Q: What surface of the target does the binder cover?

A: A patch of strands and loops on 2'-5' RNA ligase from Cyclonatronum, where hydrophobic side chains mix with arginines and histidines. All structures and outcomes here are unverified predictions from a structural model.

Q: The target sequence is: MKPVKNLYYIAILTDPKSAETITGFKHEMQARFGAKHALKSPPHFTLQMPFRALETDEQHIGILLTDFAASQESFMINLNGFGCFPPRVIFVRPENPEPVRQLHQALKPFLRQMPGIHPSNIPDRINPHCTIATRDLSADVFPQAWDAFKNRSYEASFVVSSVALLKHTGKLWKVHRDFHFKGG

The starting minibinder, our first parent sequence, is: MSKPKSSYTEEQLMSLASKLYDKFEDEDGLDFNPELIKAMKEFLKKDYGLSDKSANFVVKYFKTEQFAV

Predicted structure:
């Protein structure tokens, strides 16, 4: 008998052009400040933090996300500059986080039905952010890294028309499935 | 003996989230089950003298903002 658990998280992804630029910021974090952990994920906004679920429950999670996405409409994200969550997180800032917060509020009832998600790990309200450095950005190096980004200009816009289920391969996170919104 | 330290500022509490990385970090992900959450809160209360309210803030901040993927 071999019940296999996998690690998953749920997110929205950026468009391919923004993803290339933001991945460039992650490479700069590695090259200048030694922080490479953020390279384990594609550029994204997290809707639900990582959870372990049985491989045999993956189909049920997919049905829930399909049903959720079918009730959602596409919306625009505007990226504008950088922010941080001291002492270890630097991110690309959404100019208006409210559409992402509204998406998360609509997702919460579906998350409560997902096997492997403990209810206390479903945030009441998220702070949307697109991480470029975390974890292995040491607190000692953080001030220098933040100084390099805090006043840097970056603007981008893209349409969000899906949510993604990401699955950990044992080394990094890969997009496992996309769940498209209404009309998409 | 009363609490070993006066109230922490919000910025000081945010900095204490780094101690959760040092104590509990898994390389790829944590299973934030109730037992782990309880252990994190007890660590903060024991080692840093946090109130229940402050320990809850630090664990929530770690979970939702610091523990990025």
């Amino acid at each position: 008998m071999k019940p296999v658990k996998n690690l998953y998280y749920i997110a929205i992804l950026t468009d391919p052009k923004s993803a290339e630029t933001i991945t460039g910021f992650k490479h700069e974090m590695q090259a200048r400040f030694g922080a490479k952990h953020a390279l384990k994920s594609p550029p994204h906004f997290t809707l639900q933090m990582p959870f372990r679920a049985l491989e045999t429950d993956e189909q049920h999670i997919g049905i829930l996300l399909t049903d959720f996405a079918a009730s959602q409409e596409s919306f625009m994200i505007n990226l504008n500059g950088f922010g941080c969550f001291p002492p270890r997180v630097i991110f690309v800032r959404p100019e208006n986080p409210e559409p992402v917060r509204q998406l998360h509020q609509a997702l919460k009832p579906f998350l409560r039905q997902m096997p492997g998600i403990h209810p206390s790990n479903i945030p009441d309200r998220i702070n949307p952010h697109c991480t470029i450095a975390t974890r292995d950005l040491s607190a000692d190096v953080f001030p220098q890294a933040w100084d390099a980004f805090k006043n840097r200009s970056y603007e981008a816009s893209f349409v969000v028309s899906s949510v993604a289920l990401l699955k950990h391969t044992g080394k990094l996170w890969k997009v496992h499935r996309d769940f498209h919104f209404k009309g998409g | 003996m009363s609490k070993p330290k006066s109230s922490y500022t919000e910025e000081q509490l945010m900095s204490l989230a780094s101690k959760l990385y040092d104590k509990f970090e898994d390389e790829d992900g944590l299973d934030f089950n109730p037992e782990l959450i309880k252990a994190m809160k007890e660590f903060l209360k024991k080692d840093y003298g946090l109130s229940d309210k402050s320990a809850n803030f630090v664990v929530k901040y770690f979970k939702t903002e610091q523990f990025a993927v």

What do the binder mutations M14L and K63S do?

A: This variant comes out behind in the prediction. Position 14 only grazes the target either way. Binder Lys63, in helix 3, lies against target Met49 and hydrogen-bonds to Asn121 and the Ser120 backbone. Serine is probably too short to keep those bonds.

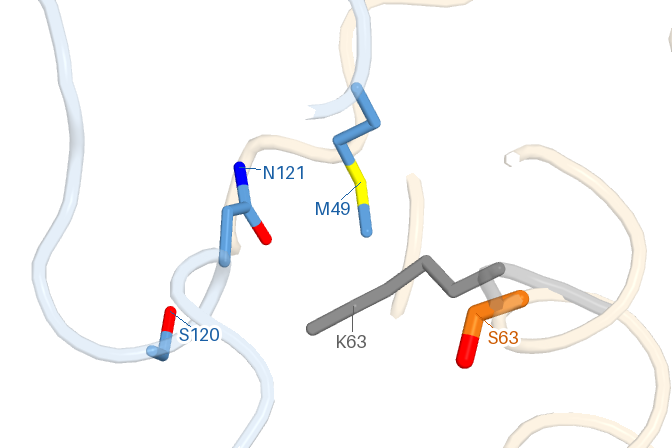
K63S near target Met49, Ser120 and Asn121, with the old side chain gray, the new one orange and target residues blue. Each close-up shows one of several predicted models, with close polar atoms joined by dashes; a bond that most other predictions lack is treated as absent in the text.

Q: What about F32H with P34D?

A: The pair is predicted to be deleterious. In the binder's central loop, His32 keeps phenylalanine's contact with target Met49 but loses the backbone hydrogen bond to Asn121. In helix 2, Asp34 gives up proline's contact with target His118. Either loss could matter.

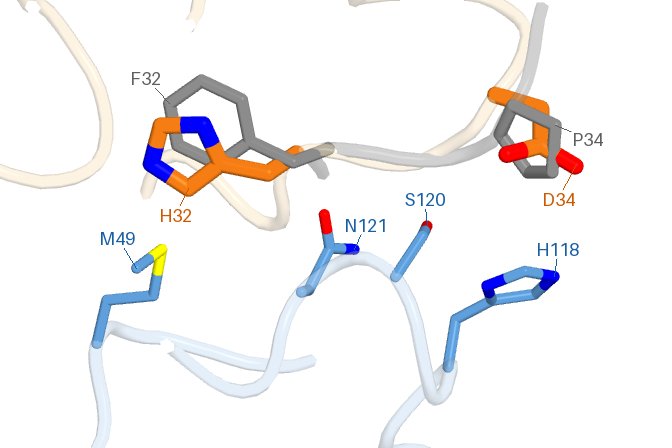
F32H and P34D near target Met49, His118 and Asn121.

Q: And K63W with F67Q?

A: They are expected to hurt. Tryptophan covers target Met49, Ser120 and Asn121 without lysine's hydrogen bonds, suggesting that bulk is no substitute. In the binder's tail, residue 67 trades target Arg135 for Thr46 and Ile126.

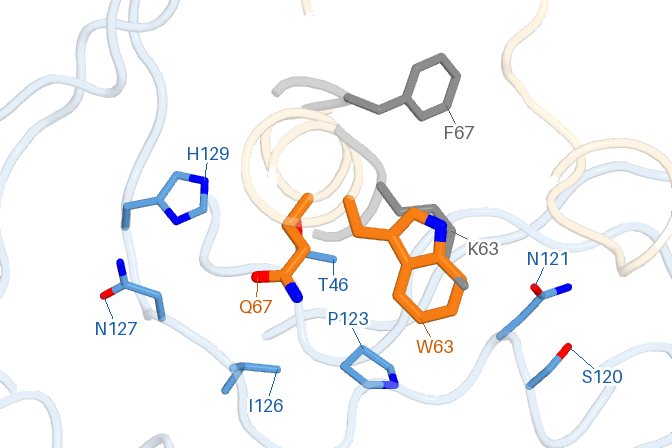
K63W and F67Q near target Thr46, Ser120, Asn121 and Ile126.

Q: How do Y61I and E65L fare in helix 3?

A: They are predicted to be neutral. Ile61 loses tyrosine's contact with target Phe85 and its hydrogen bond to the Pro86 backbone, while residue 65 moves from Phe85 to Arg88. The pose shifts, and new contacts, including binder Met14 against target Pro87, may compensate.

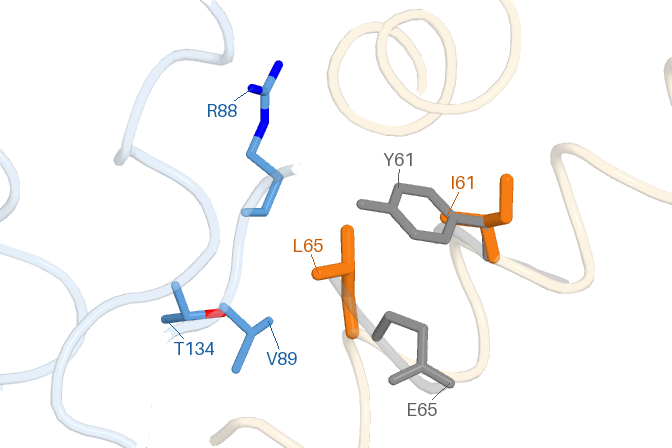
E65L and Y61I near target Arg88, Val89 and Thr134, with the old binder laid onto the new pose.

Q: What happens with S18E and E65N?

A: The variant falls behind in the prediction. In helix 1, Glu18 replaces serine's hydrogen bond to target Arg88 with a salt bridge and touches Pro87. Asn65 stays against target Phe85. These contacts do not explain the setback.

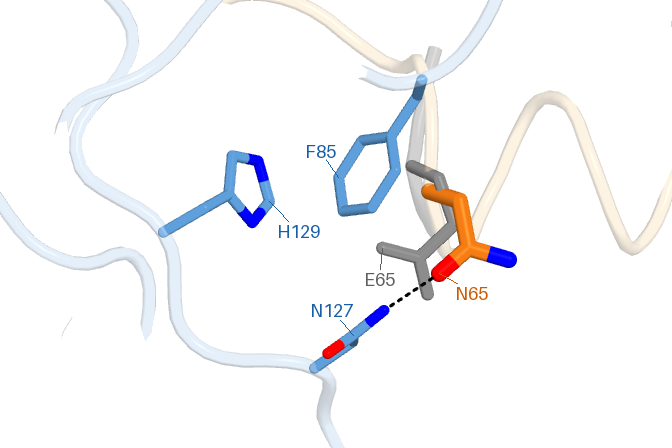
E65N near target Phe85, Asn127 and His129.

Q: What about P34S with F67K?

A: They are predicted to be very harmful, and the pose becomes uncertain. In the parent sequence, Pro34 meets target His118 and Phe67 meets target Arg135. Lysine might be repelled by that arginine, though its effect is not isolated.

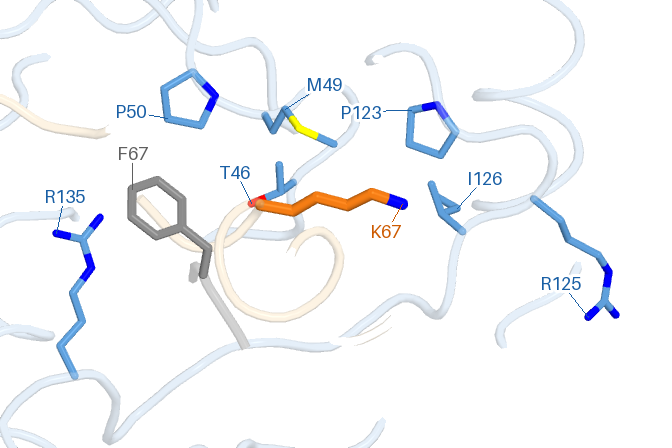
F67K near target Met49, Ile126 and Arg135, with the variant laid onto the parent's pose.

Q: And S15G with A68L?

A: These are predicted to be harmless, with no gain. Position 15 skims target Pro87 either way. Binder Ala68 sits against target Thr131 and Thr134, whereas leucine only brushes His37 and Arg135, so that snug fit appears dispensable here.

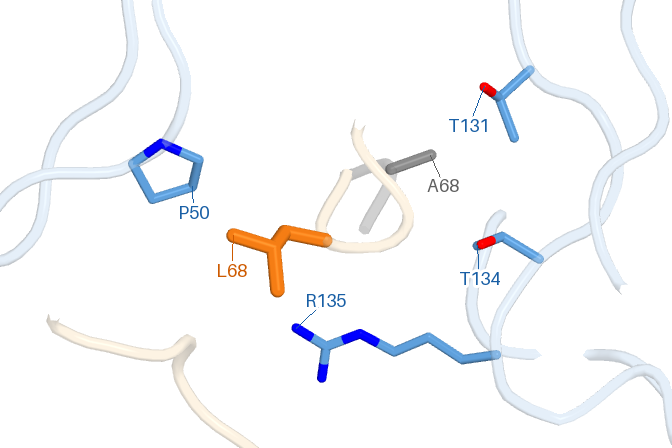
A68L near target Thr131, Thr134 and Arg135.

Q: What do Y61F and V69N do?

A: The variant comes out far behind, with no reliable predicted pose. Phenylalanine lacks the hydroxyl that can bond to the target Pro86 backbone. Val69, the binder's last residue, nestles among target Tyr9, His44, Pro50 and Trp173. Since Y61I is tolerated alongside E65L, polar asparagine in this largely hydrophobic pocket is the likelier culprit.

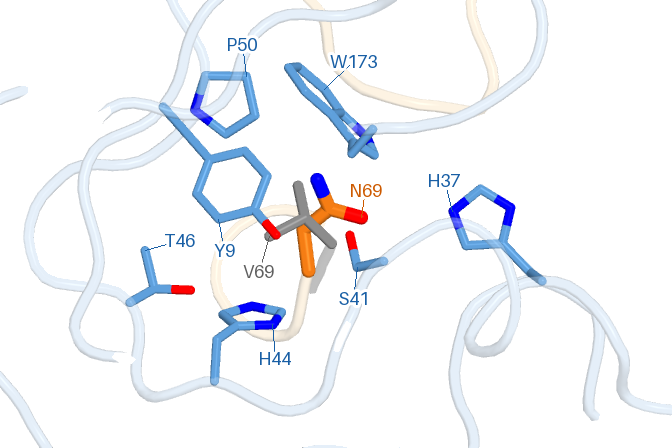
V69N near target Tyr9, His44, Pro50 and Trp173.

Q: Suppose F67K is paired with D28P?

A: That is expected to hurt badly, and the model cannot place the binder confidently. Proline cannot make binder Asp28's salt bridge to target Lys40 or its hydrogen bond to His168. Both Lys67 variants fare very poorly, which casts suspicion on the lysine.

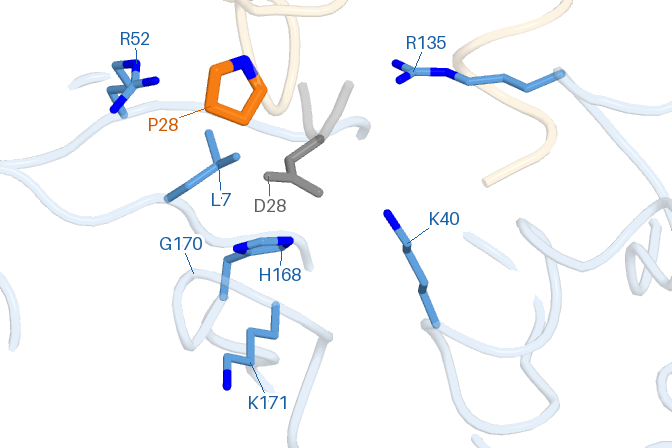
D28P near target Lys40, Arg52 and His168.

Q: What about M14W with Y61V?

A: The prediction puts this variant behind, with a doubtful pose. Tryptophan adds bulk where Met14 grazes target Pro86 and Pro87, and valine removes the tyrosine that meets Phe85 and Pro86. Their effects cannot be separated.

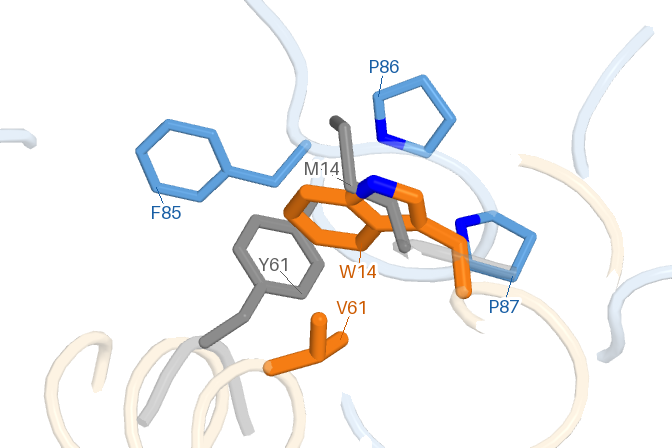
M14W and Y61V near target Phe85, Pro86 and Pro87.

Q: How do G29V and F67M fare?

A: They are predicted to be beneficial, and this variant becomes the parent sequence. Binder Gly29 hardly reaches the target, but valine rests against Leu7 and His168, plausibly filling empty space. Nearby, binder Asp31 gains a salt bridge to target Arg52. Met67 loses phenylalanine's Arg135 contact, so the central loop seems the likelier source of the gain.

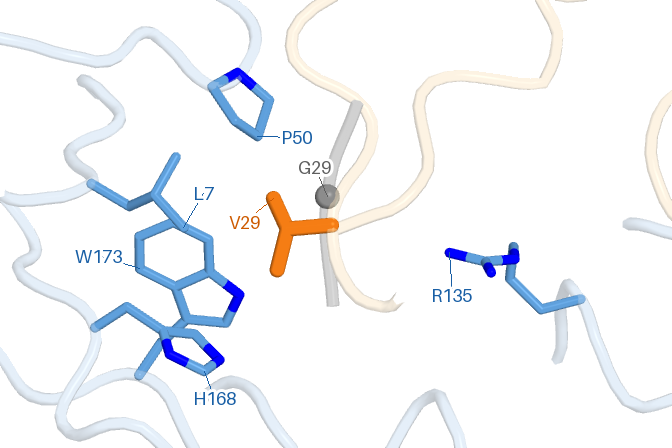
G29V near target Leu7, Pro50 and His168.

Q: What do D31W and V69S do?

A: They come out far behind in the prediction. Trp31 abandons the salt bridge to target Arg52 and lies against Arg135. Ser69 exchanges valine's contacts with target Tyr9, Pro50 and Trp173 for a backbone hydrogen bond to Ser41. Both a charge pair and a hydrophobic anchor disappear, and either could be costly.

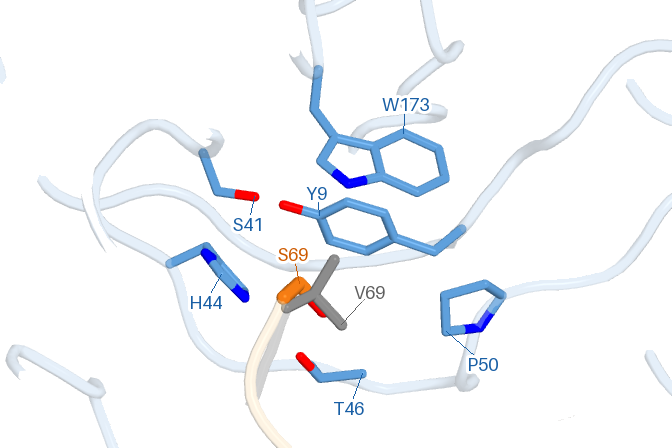
V69S near target Tyr9, Ser41, Pro50 and Trp173.

Q: And S15A with E27Y?

A: The pair is predicted to be harmful. Before and after, position 15 only skims target Pro87, and loop position 27 only skims Arg135. Losing an acid near arginine might matter, but the contacts offer no clear explanation.

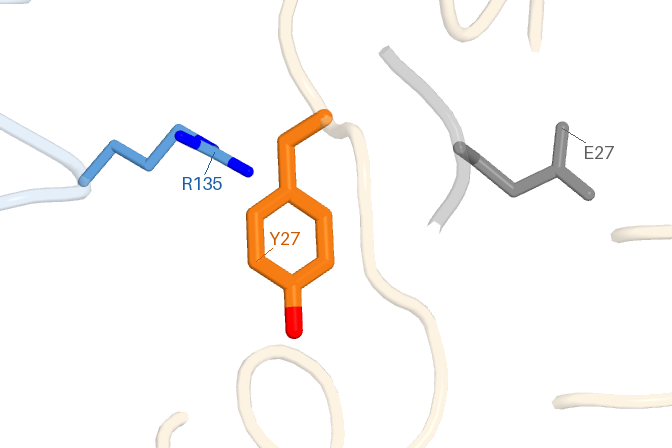
E27Y near target Arg135, with the old binder laid onto the new pose.

Q: What about V29F with Y61I?

A: These are expected to hurt. Phe29 loses valine's contacts with target Leu7 and His168, perhaps because the ring is too large. Ile61 loses tyrosine's hold on target Pro86, and binder Ser18 and Asp22 lose their bonds to Arg88.

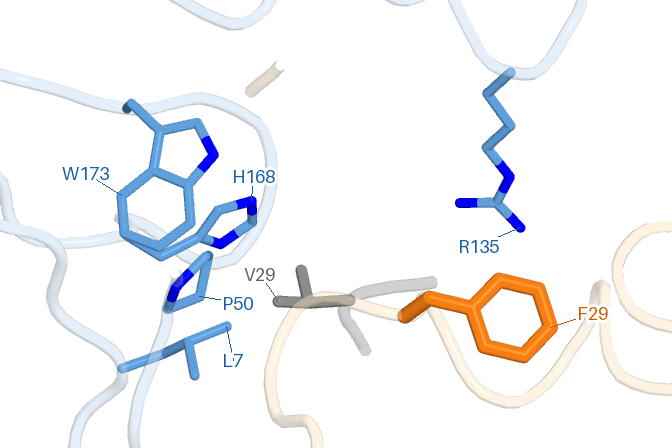
V29F near target Leu7, Pro50 and His168.

Q: What happens with N33E and E65H?

A: The variant comes out ahead in the prediction, and both mutations join the parent sequence. In the central loop, Glu33 hydrogen-bonds to target His118, which asparagine only brushes. His65 stays against target Phe85, though glutamate's hydrogen bond to Asn127 goes. The new bond or a ring beside Phe85 could account for the gain.

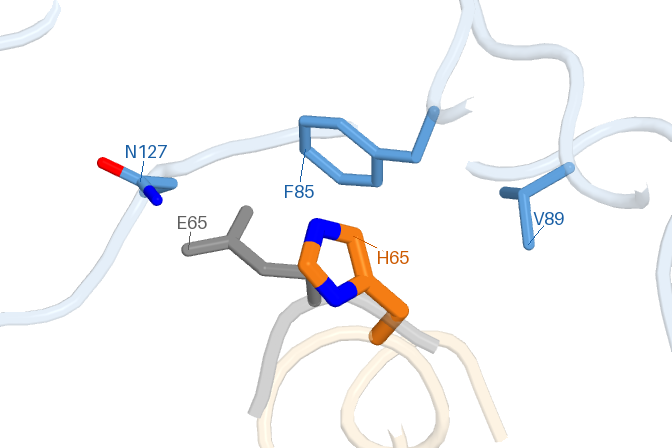
E65H near target Phe85, Val89 and Asn127.

Q: And S18A with E25I?

A: They are predicted to be helpful and are carried forward. Ala18 gives up serine's hydrogen bonds to target Arg88, and Ile25, like glutamate, only grazes Arg135. However, binder Tyr21, Asp26 and Val29 gain hydrogen bonds to Arg135, all involving backbone atoms, while Val29 leaves target Leu7. The benefit may come indirectly from the loop resettling.

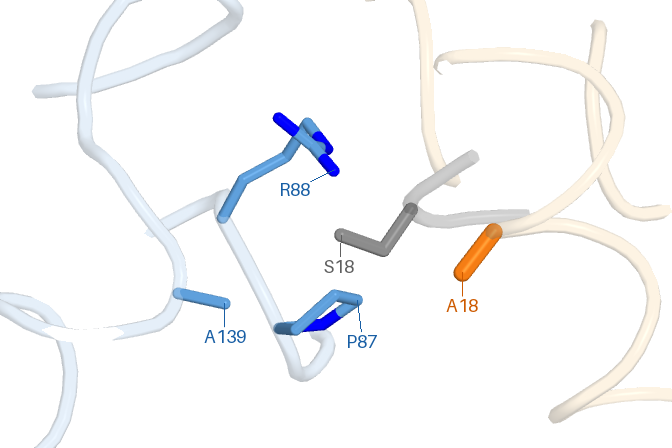
S18A near target Pro87, Arg88 and Ala139.

Q: How do S15I and V69I fare?

A: The prediction has them behind the parent sequence. Position 15 makes no lasting target contact either way. Ile69 keeps target Tyr9 and Pro50 and adds His44, but loses Trp173. Even a slightly larger side chain may fit this pocket less well.

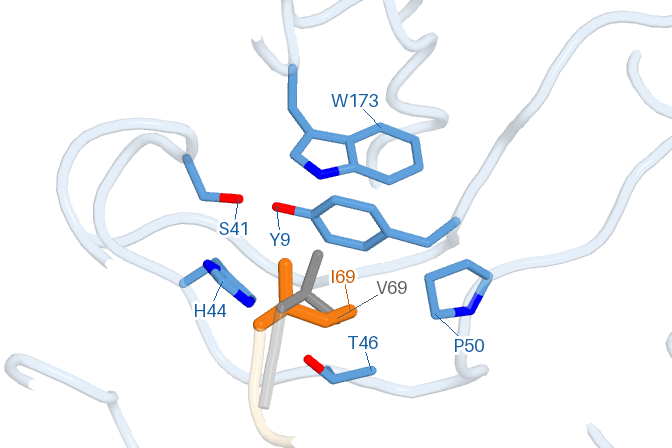
V69I near target Tyr9, His44, Pro50 and Trp173.

Q: Which design is best overall?

A: The one carrying S18A, E25I, G29V, N33E, E65H and F67M. It comes out far ahead of the start, with a confidently predicted interface.

Its sequence is: MSKPKSSYTEEQLMSLAAKLYDKFIDEDVLDFEPELIKAMKEFLKKDYGLSDKSANFVVKYFKTHQMAV

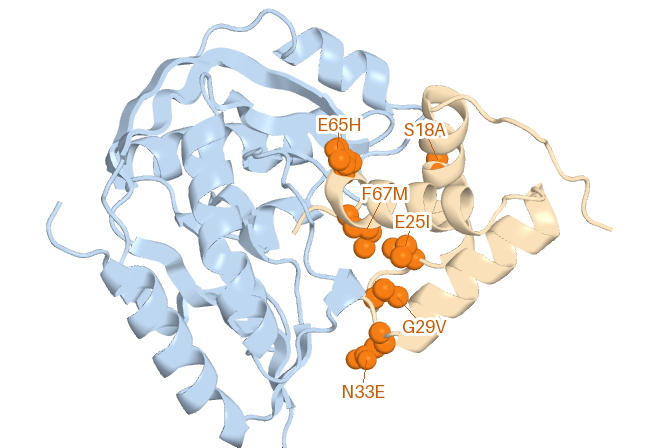
The final complex, with the target pale blue, the binder pale orange and side chains that differ from the start as orange spheres.

Q: What does this target want from a binder?

A: The predictions favor a compact hydrophobic anchor, binder Val69, among target Tyr9, Pro50 and Trp173. They also favor long, polar Lys63 bonding to target Ser120 and Asn121, with His65 against Phe85 and, in the final model, bonded to Asn127.

In and around the central loop, binder Tyr21 lies against target Arg88 and Arg135, and the backbones of Asp26 and Val29 bond to Arg135. Acidic Asp31 and Glu33 both end up paired with target Arg52. Nonpolar binder Leu30 covers target Leu7 and His168, Phe32 covers Met49, and Pro34 meets His118.

The predictions argue against polar residues at binder position 69, lysine at 67, bulky rings at 29 or 31, and replacing Lys63. Since every variant pairs two mutations, each of these preferences remains an inference.